Reading the interface between a minibinder and a CipC-like protein

The target is a CipC-like antibiotic response protein from Dikarya: MWFTHDSNEAQAHQEVTGGGHKAKISHELIAAAASYEAAKAYEHHVKANGKPANHQKAIELVAALTGGFIDRLAETKGMDEVDKERAKHDANKRAESALSKSGEF

The starting design is a minibinder of 94 residues: SLDEELAKLSSEELLSLLIKYGKIGMEEGLSESEMNFVKALIFAQLKKDPEPSEETIDILGFAVAAMFKYAKRNGIPLSEVIDEVDEIVEEAAQ

Computed backbone of the complex, before any changes:
């Protein structure tokens, strides 16, 4: 369960090599691509509706757009449920980091 | 071959080309030959750097976003782009 895991630093050391490594790279590339799509949607939203009220609201909007993009990809049957959740996590993390660093994508 | 020529480039040169063609893809759209070139660039970069840093992943992801836009413009299912990315990653790991 994603939300029941305590933050345990040891989890970062348990990456599976070989087949798991290739799947991880593919998920990271898709997540990075999703974050770019979310950034474009964010810019469009700002042009149409104005900037979010604060930085936290901007993060929440970007996360929602990222998740929406990943859901659409999953509908094309390119991802199973585990891959979908991993991609959403990675894409959200990348988008939040980029937004915090630049105030935009 | 294209793959052999790209294998001669440094990672820095490959990443520079990936950024260039990512911008073209996002701003103007990729042609079919440019789409094939982007796929070859991704393969070459992953072959040269099989455990890419977060920064390198961002650049590769930018190129994949350009591939998604190409697919949308040309009526290609996005699942095909995902399958191509998976195949490139698998082949580069061999």
């Amino acid at each position: 369960m994603w939300f029941t895991h305590d933050s345990n630093e040891a989890q970062a050391h348990q990456e599976v090599t070989g087949g798991g490594h290739k799947a991880k790279i593919s998920h990271e590339l898709i997540a990075a691509a999703a974050s770019y799509e979310a950034a474009k949607a964010y810019e469009h939203h700002v042009k149409a509706n104005g900037k979010p009220a604060n930085h936290q609201k901007a993060i929440e909007l970007v996360a929602a757009l990222t998740g929406g993009f990943i859901d659409r990809l999953a509908e094309t049957k390119g991802m199973d449920e585990v891959d979908k959740e991993r991609a959403k996590h990675d894409a959200n993390k990348r988008a939040e980091s980029a937004l915090s660093k630049s105030g935009e994508f | 071959s294209l793959d052999e020529e790209l294998a001669k480039l440094s990672s820095e040169e490959l990443l520079s080309l990936l950024i260039k063609y990512g911008k073209i893809g996002m701003e103007e759209g990729l042609s079919e030959s440019e789409m094939n070139f982007v796929k070859a660039l991704i393969f070459a970069q992953l072959k040269k750097d099989p455990e890419p840093s977060e920064e390198t992943i961002d650049i590769l992801g930018f190129a994949v976003a350009a591939m998604f836009k190409y697919a949308k413009r040309n009526g290609i299912p996005l699942s095909e782009v995902i399958d191509e990315v998976d195949e490139i990653v698998e082949e580069a790991a061999q």

The site is mostly helical. Target Leu29, Ala33, Phe69 and Leu73 form a nonpolar surface, bordered by Ser26, Tyr36, Lys40, Thr76 and Arg94. The binder covers it mainly with its fourth and fifth helices. All structures and binding outcomes here are computed predictions, not laboratory measurements.

Each trial edits the binder that is the running best, beginning with the starting design.

Problem 1. Would you expect Ile57Val with Val64Leu, both in helix 4, to help this binder engage the target?

Solution. No, predicted engagement seems unaffected, and neither edit is kept. Binder Ile57 rests against target Glu28, Leu29 and Arg94, whereas the shorter valine reaches only Glu28. Binder Leu64 keeps valine's contact with target Ala33 and adds Leu29. The pose shifts, and one side chain may be making up for what the other loses.

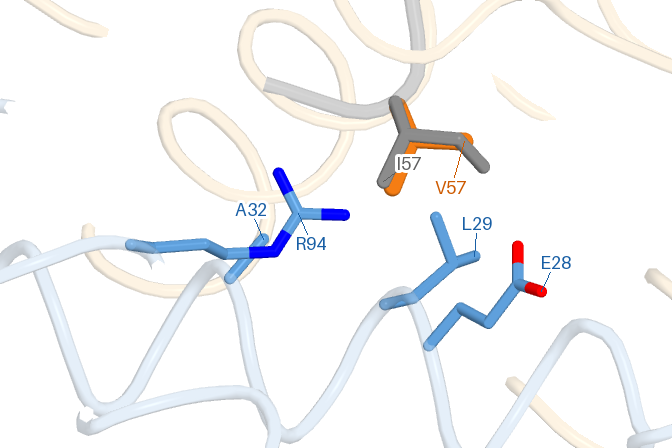
Ile57Val is shown with the old side chain in gray, the new one in orange, and target Glu28, Leu29, Ala32 and Arg94 in blue. Only one of the repeated predictions is pictured each time, with dashes for its possible hydrogen bonds; some don't hold up in repeat predictions, and the text doesn't count them.

Problem 2. Rate Asp58Tyr with Gly61Ile, in helix 4: helps, hurts, or neutral?

Solution. Hurts, by prediction, and the pair is dropped. Binder Asp58 has a salt bridge to target Arg94 and a backbone hydrogen bond with Tyr36, while binder Gly61 grazes target Leu29, Ala32, Ala33 and Tyr36. The variant cannot be placed reliably. Lost charge pairing or crowding where glycine allows a close approach could each be responsible.

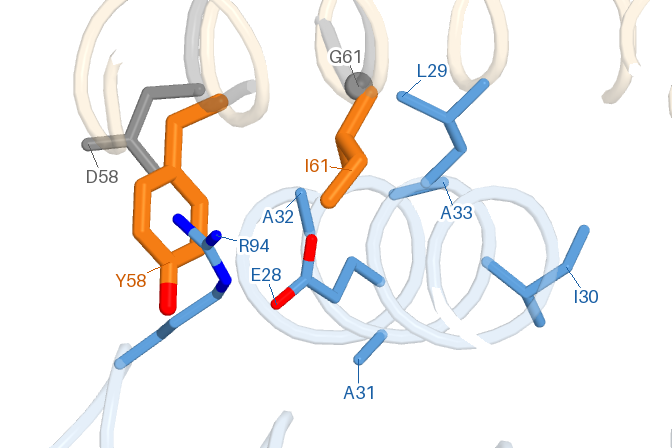
Asp58Tyr and Gly61Ile are laid onto the earlier design's pose, near target Leu29, Ala32, Ala33 and Arg94.

Problem 3. Is this a worse binder than the running best after Leu78Ala, in helix 5?

Solution. No, it is predicted to bind about the same, and leucine stays. Binder Leu78 leans on target Leu73, which alanine hardly reaches, while binder Phe68 picks up target Ile30. A large side chain seems dispensable at position 78.

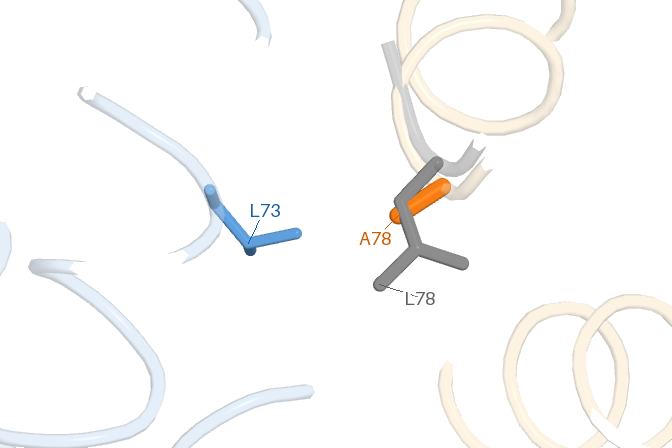
Leu78Ala is shown beside target Leu73.

Problem 4. Would you expect Ser79Lys with Ile82Val, in helix 5, to help engagement?

Solution. No, modelled engagement is much the same, so the running best stands. Binder Lys79 lies against target Thr76 just as serine does. Binder Val82 retains isoleucine's contact with target Leu73 and adds Lys77. The pair largely preserves the existing packing, which may be why little changes.

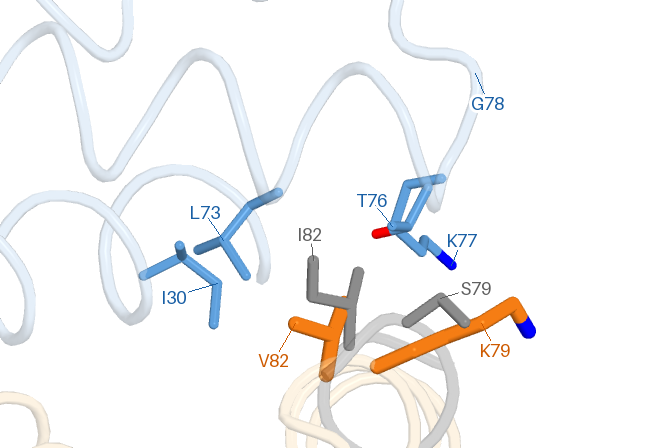
Ile82Val and Ser79Lys are shown with target Leu73, Thr76 and Lys77.

Problem 5. Rate Glu51Gly, in a loop, with Leu78His, in helix 5: helps, hurts, or neutral?

Solution. Neutral in the prediction, and neither is carried forward. Binder Glu51 only brushes target His21, and glycine has no lasting contact. Binder His78 takes over leucine's packing against target Leu73, again suggesting a tolerant position.

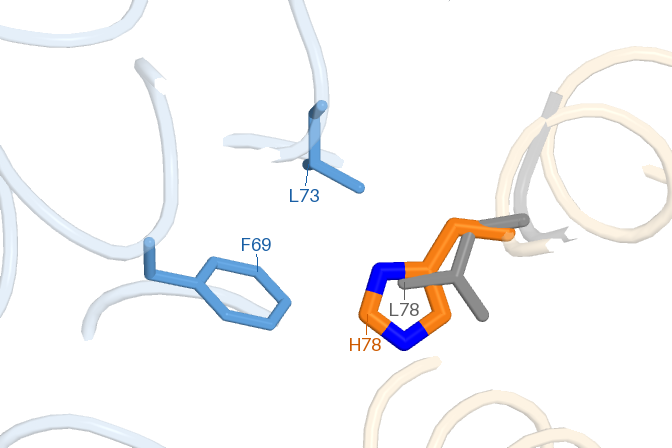
Leu78His is shown with target Phe69 and Leu73.

Problem 6. Is this a worse binder than the running best after Ser79Gly and Ile82Ala, in helix 5?

Solution. No, it is predicted to bind far better and becomes the running best. Where binder Ser79 simply rests on target Thr76, glycine makes a backbone hydrogen bond. Binder residue 82 exchanges target Leu73 for Lys77, and binder Phe68 gains target Ile30, though that contact also appears in neutral trials. Smaller side chains plausibly let the helix settle closer, but this trial alone cannot divide the credit.

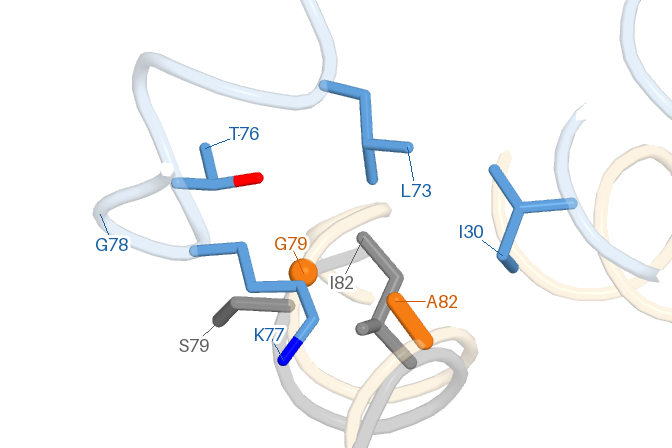
Ile82Ala and Ser79Gly are shown with target Leu73, Thr76 and Lys77.

Problem 7. Would you expect Ile57Gln, in helix 4, with Asp83Pro, in helix 5, to help engagement?

Solution. No, it is predicted to hinder engagement severely, and both are discarded. In the running best, binder Ile57 meets target Glu28 and Leu29, and binder Asp83 forms a salt bridge with target Lys77. The variant has no trustworthy pose. Glutamine brings a polar group to a packing position, while proline removes a charge and tends to disrupt helices, so either could do the damage.

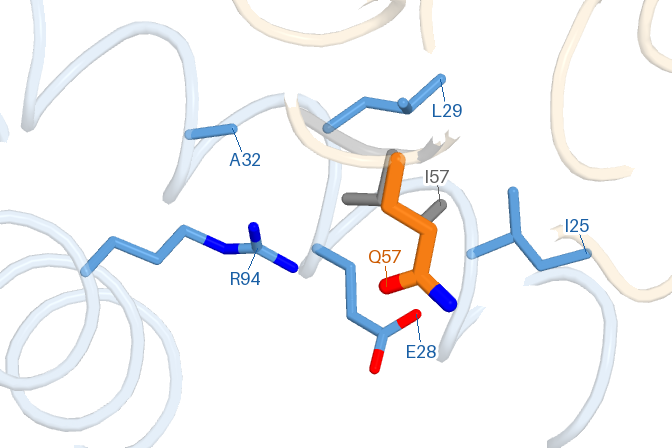
Ile57Gln is laid onto the earlier design's pose, near target Ile25, Glu28 and Leu29.

Problem 8. Rate Asp58Asn, in helix 4: helps, hurts, or neutral?

Solution. Neutral, as computed, so aspartate remains. Asparagine keeps the backbone hydrogen bond with target Tyr36 and replaces the salt bridge to target Arg94 with a hydrogen bond. An uncharged polar partner apparently suffices, which makes added bulk a likelier explanation than lost charge for trial 2.

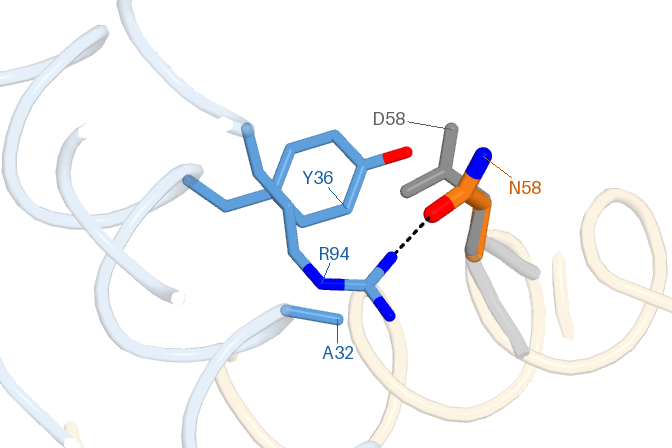
Asp58Asn is shown with target Ala32, Tyr36 and Arg94.

Problem 9. Is this a worse binder than the running best after Ile57Val, in helix 4, and Val85Asn, in helix 5?

Solution. Yes, predicted binding is far worse, and the pair is dropped. Binder Ile57 and Val85 both press on target Leu29 beforehand, and afterwards the binder's placement is uncertain. Because Ile57Val is tolerated in trial 1, suspicion falls on polar asparagine facing a leucine. That is only an inference, since the background and accompanying edit differ.

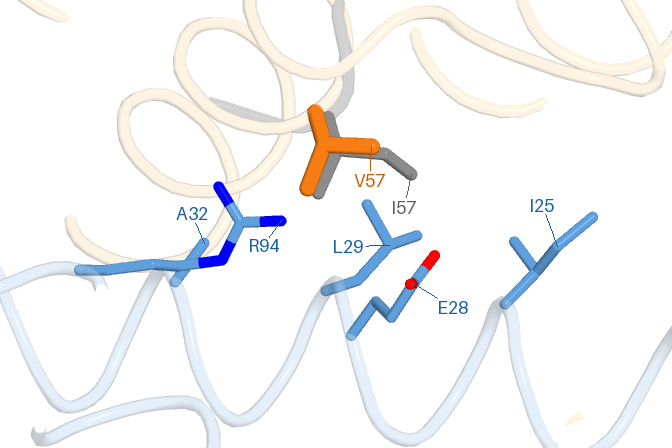
Ile57Val is laid onto the earlier design's pose, near target Ile25, Glu28 and Leu29.

Problem 10. Would you expect Gly79Ser, in helix 5, to help engagement?

Solution. No, it is expected to hinder engagement, so glycine stays. The backbone hydrogen bond to target Thr76 reverts to simple packing, and a new contact between binder Ala82 and target Leu73 does not compensate. This single edit shows that glycine contributes to the gain in trial 6, probably by allowing a backbone approach that neither serine nor lysine achieves.

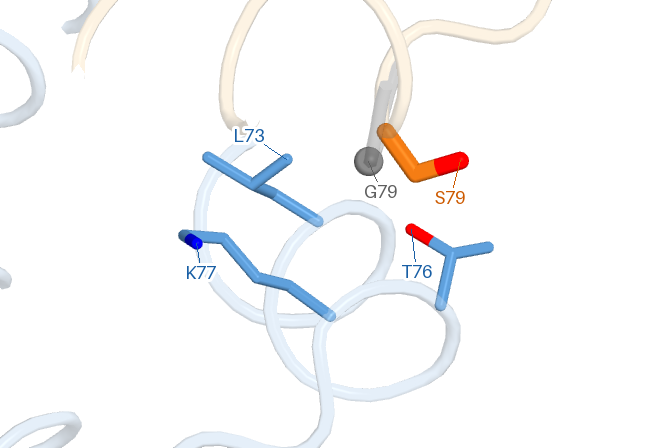
Gly79Ser is shown with target Leu73, Thr76 and Lys77.

Problem 11. Rate Phe62Asn, in helix 4: helps, hurts, or neutral?

Solution. Neutral by prediction, and phenylalanine is retained. Both side chains lie against target Tyr36, and in the variant binder Met26 and Ala65 also reach that ring. These neighbours may cover for the missing aromatic surface.

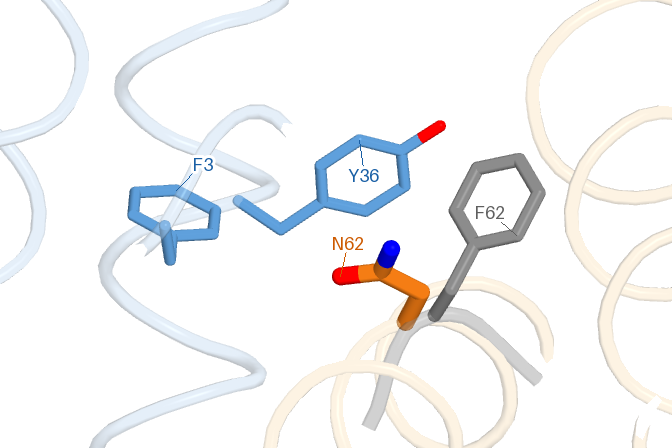
Phe62Asn is shown with target Phe3 and Tyr36.

Problem 12. Is this a worse binder than the running best after Pro50Gln, in a loop, and Glu54Tyr, in helix 4?

Solution. No, it is modelled to bind better, and both edits are carried forward. Binder residue 50 has a backbone hydrogen bond to target His21 either way. Binder Glu54 only skims target Arg94, whereas tyrosine packs against it, as aromatic rings often do with arginine. Binder Asp58 also gains packing and a hydrogen bond with target Tyr36, and binder Lys72 forms a salt bridge to target Glu37. The contacts change more at position 54 than at 50, but neither edit is tested alone.

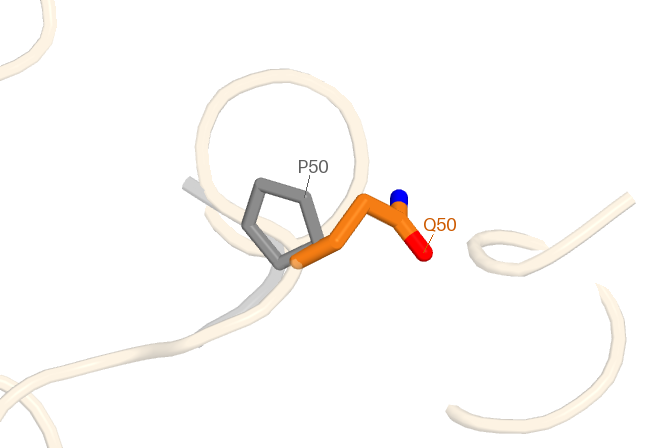
Pro50Gln is shown with no target residue close enough to be drawn.

Problem 13. Would you expect Leu46Val, in helix 3, to help engagement?

Solution. No, the prediction is that it hinders engagement, and leucine stays. Both residues make only glancing contact with target Ile25, so the local contacts do not explain the result. Elsewhere, binder Gln50 loses its hydrogen bond to target His21, and binder Val89 and Ala93 leave target Lys22, although new packing appears at target Ser26, Leu29 and Arg94. The edit may act indirectly on how the binder sits.

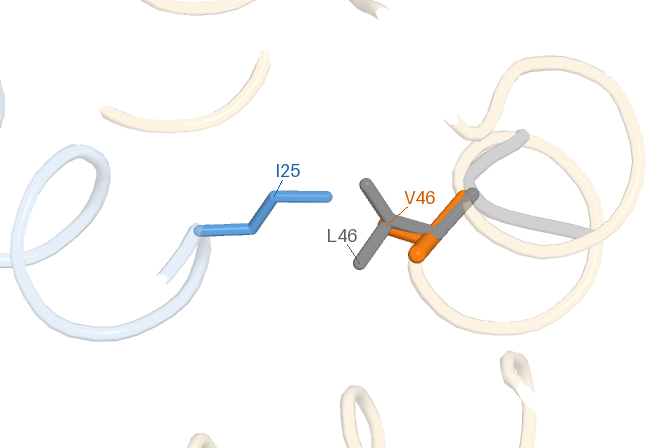
Leu46Val is shown near target Ile25, with the old binder laid onto the new pose.

Problem 14. Rate Tyr54Met with Val64Trp, in helix 4: helps, hurts, or neutral?

Solution. Hurts, by a large predicted margin, and neither is kept. Binder Met54 only grazes target Glu28 and Arg94, giving up tyrosine's packing. Binder Trp64 lies on target Leu29 in place of Ala33, and binder Asp58 loses its recently gained contacts with target Tyr36. New contacts elsewhere do not make up the difference. Tryptophan may be too large for this spot, though the two effects cannot be separated.

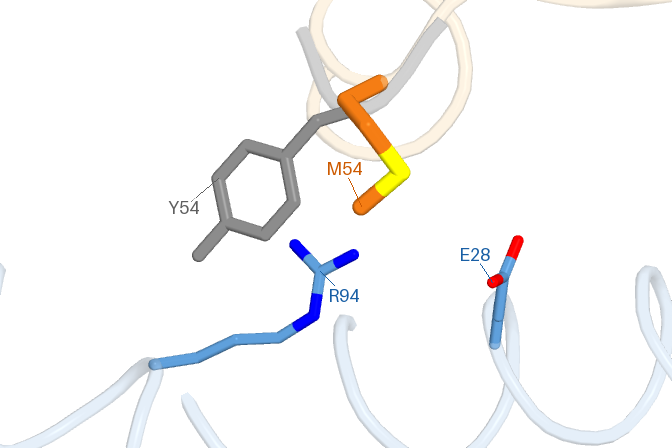
Tyr54Met is shown with target Glu28 and Arg94.

Problem 15. Is this a worse binder than the running best after Lys69Glu, in helix 4?

Solution. No, it is predicted to bind better and becomes the running best. Binder Lys69 scarcely reaches target Glu37. Glutamate packs against target Glu37 and Lys40 and forms a salt bridge with the latter. Binder Met26 also gains packing with target Tyr36 and Lys40, plus a backbone hydrogen bond to Lys40. These gains seem to outweigh having a negative charge close to target Glu37.

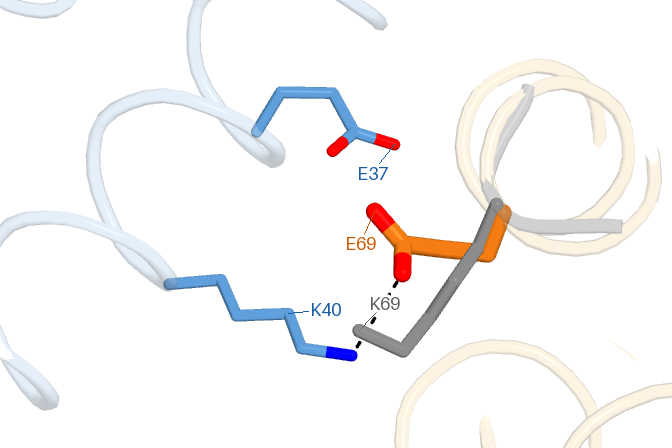
Lys69Glu is shown near target Glu37 and Lys40, with the old binder laid onto the new pose.

Problem 16. Would you expect Glu69Tyr, in helix 4, to help engagement?

Solution. No, it is expected to hinder engagement, so glutamate stays. Tyrosine still lies against target Lys40 and makes a backbone hydrogen bond with target Glu37, but the salt bridge is gone. Since glutamate outranks both lysine and tyrosine here, charge pairing with target Lys40 is the likely advantage.

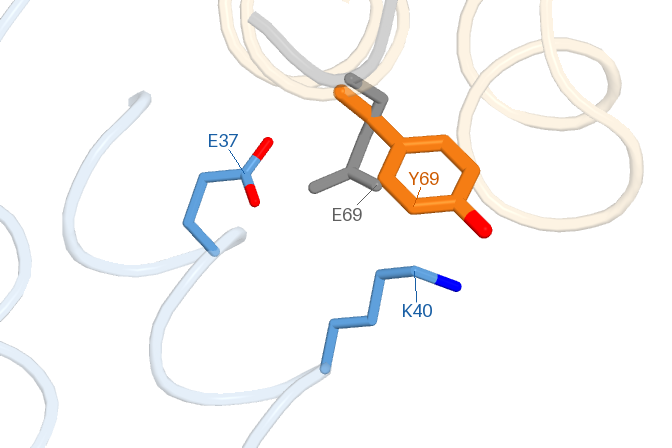
Glu69Tyr is shown with target Glu37 and Lys40.

The overall best is the design from trial 15, which carries Pro50Gln, Glu54Tyr, Lys69Glu, Ser79Gly and Ile82Ala. It is predicted to bind far better than the start, with a confidently modelled interface.

Its sequence is: SLDEELAKLSSEELLSLLIKYGKIGMEEGLSESEMNFVKALIFAQLKKDQEPSYETIDILGFAVAAMFEYAKRNGIPLGEVADEVDEIVEEAAQ

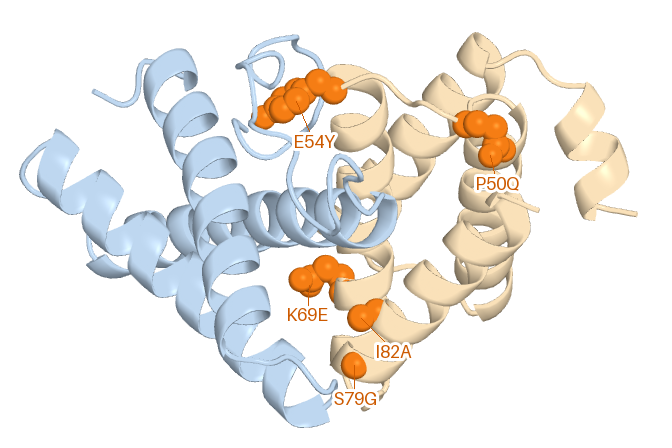
The whole final complex is shown with the target in pale blue, the binder in pale orange, and side chains that differ from the start as orange spheres.

Against this target, the predictions favor a nonpolar centre, with binder Ile57, Leu60 and Val85 around target Leu29, binder Val64 and Ala65 over target Ala33, and binder Phe68 reaching target Ile30, Phe69 and Leu73. Positions 60, 65 and 68 are never edited, so their roles rest on contacts alone. Near target Thr76 and Lys77, the predictions favor small binder residues: glycine at 79 for its backbone hydrogen bond, accompanied by alanine at 82.

At the rim, they favor glutamate at binder position 69 facing target Lys40, and a compact hydrogen-bonding residue at 58, either aspartate or asparagine, facing target Tyr36 and Arg94. Binder Tyr54 against target Arg94 is favored in combination with binder Gln50, and leucine is preferred to valine at 46. Binder positions 62 and 78 tolerate the replacements tried.

The predictions argue against bulky residues at binder positions 58, 61 and 64, polar ones at 57 and 85, and proline at 83, although each of these cautions comes from a pair of edits made together.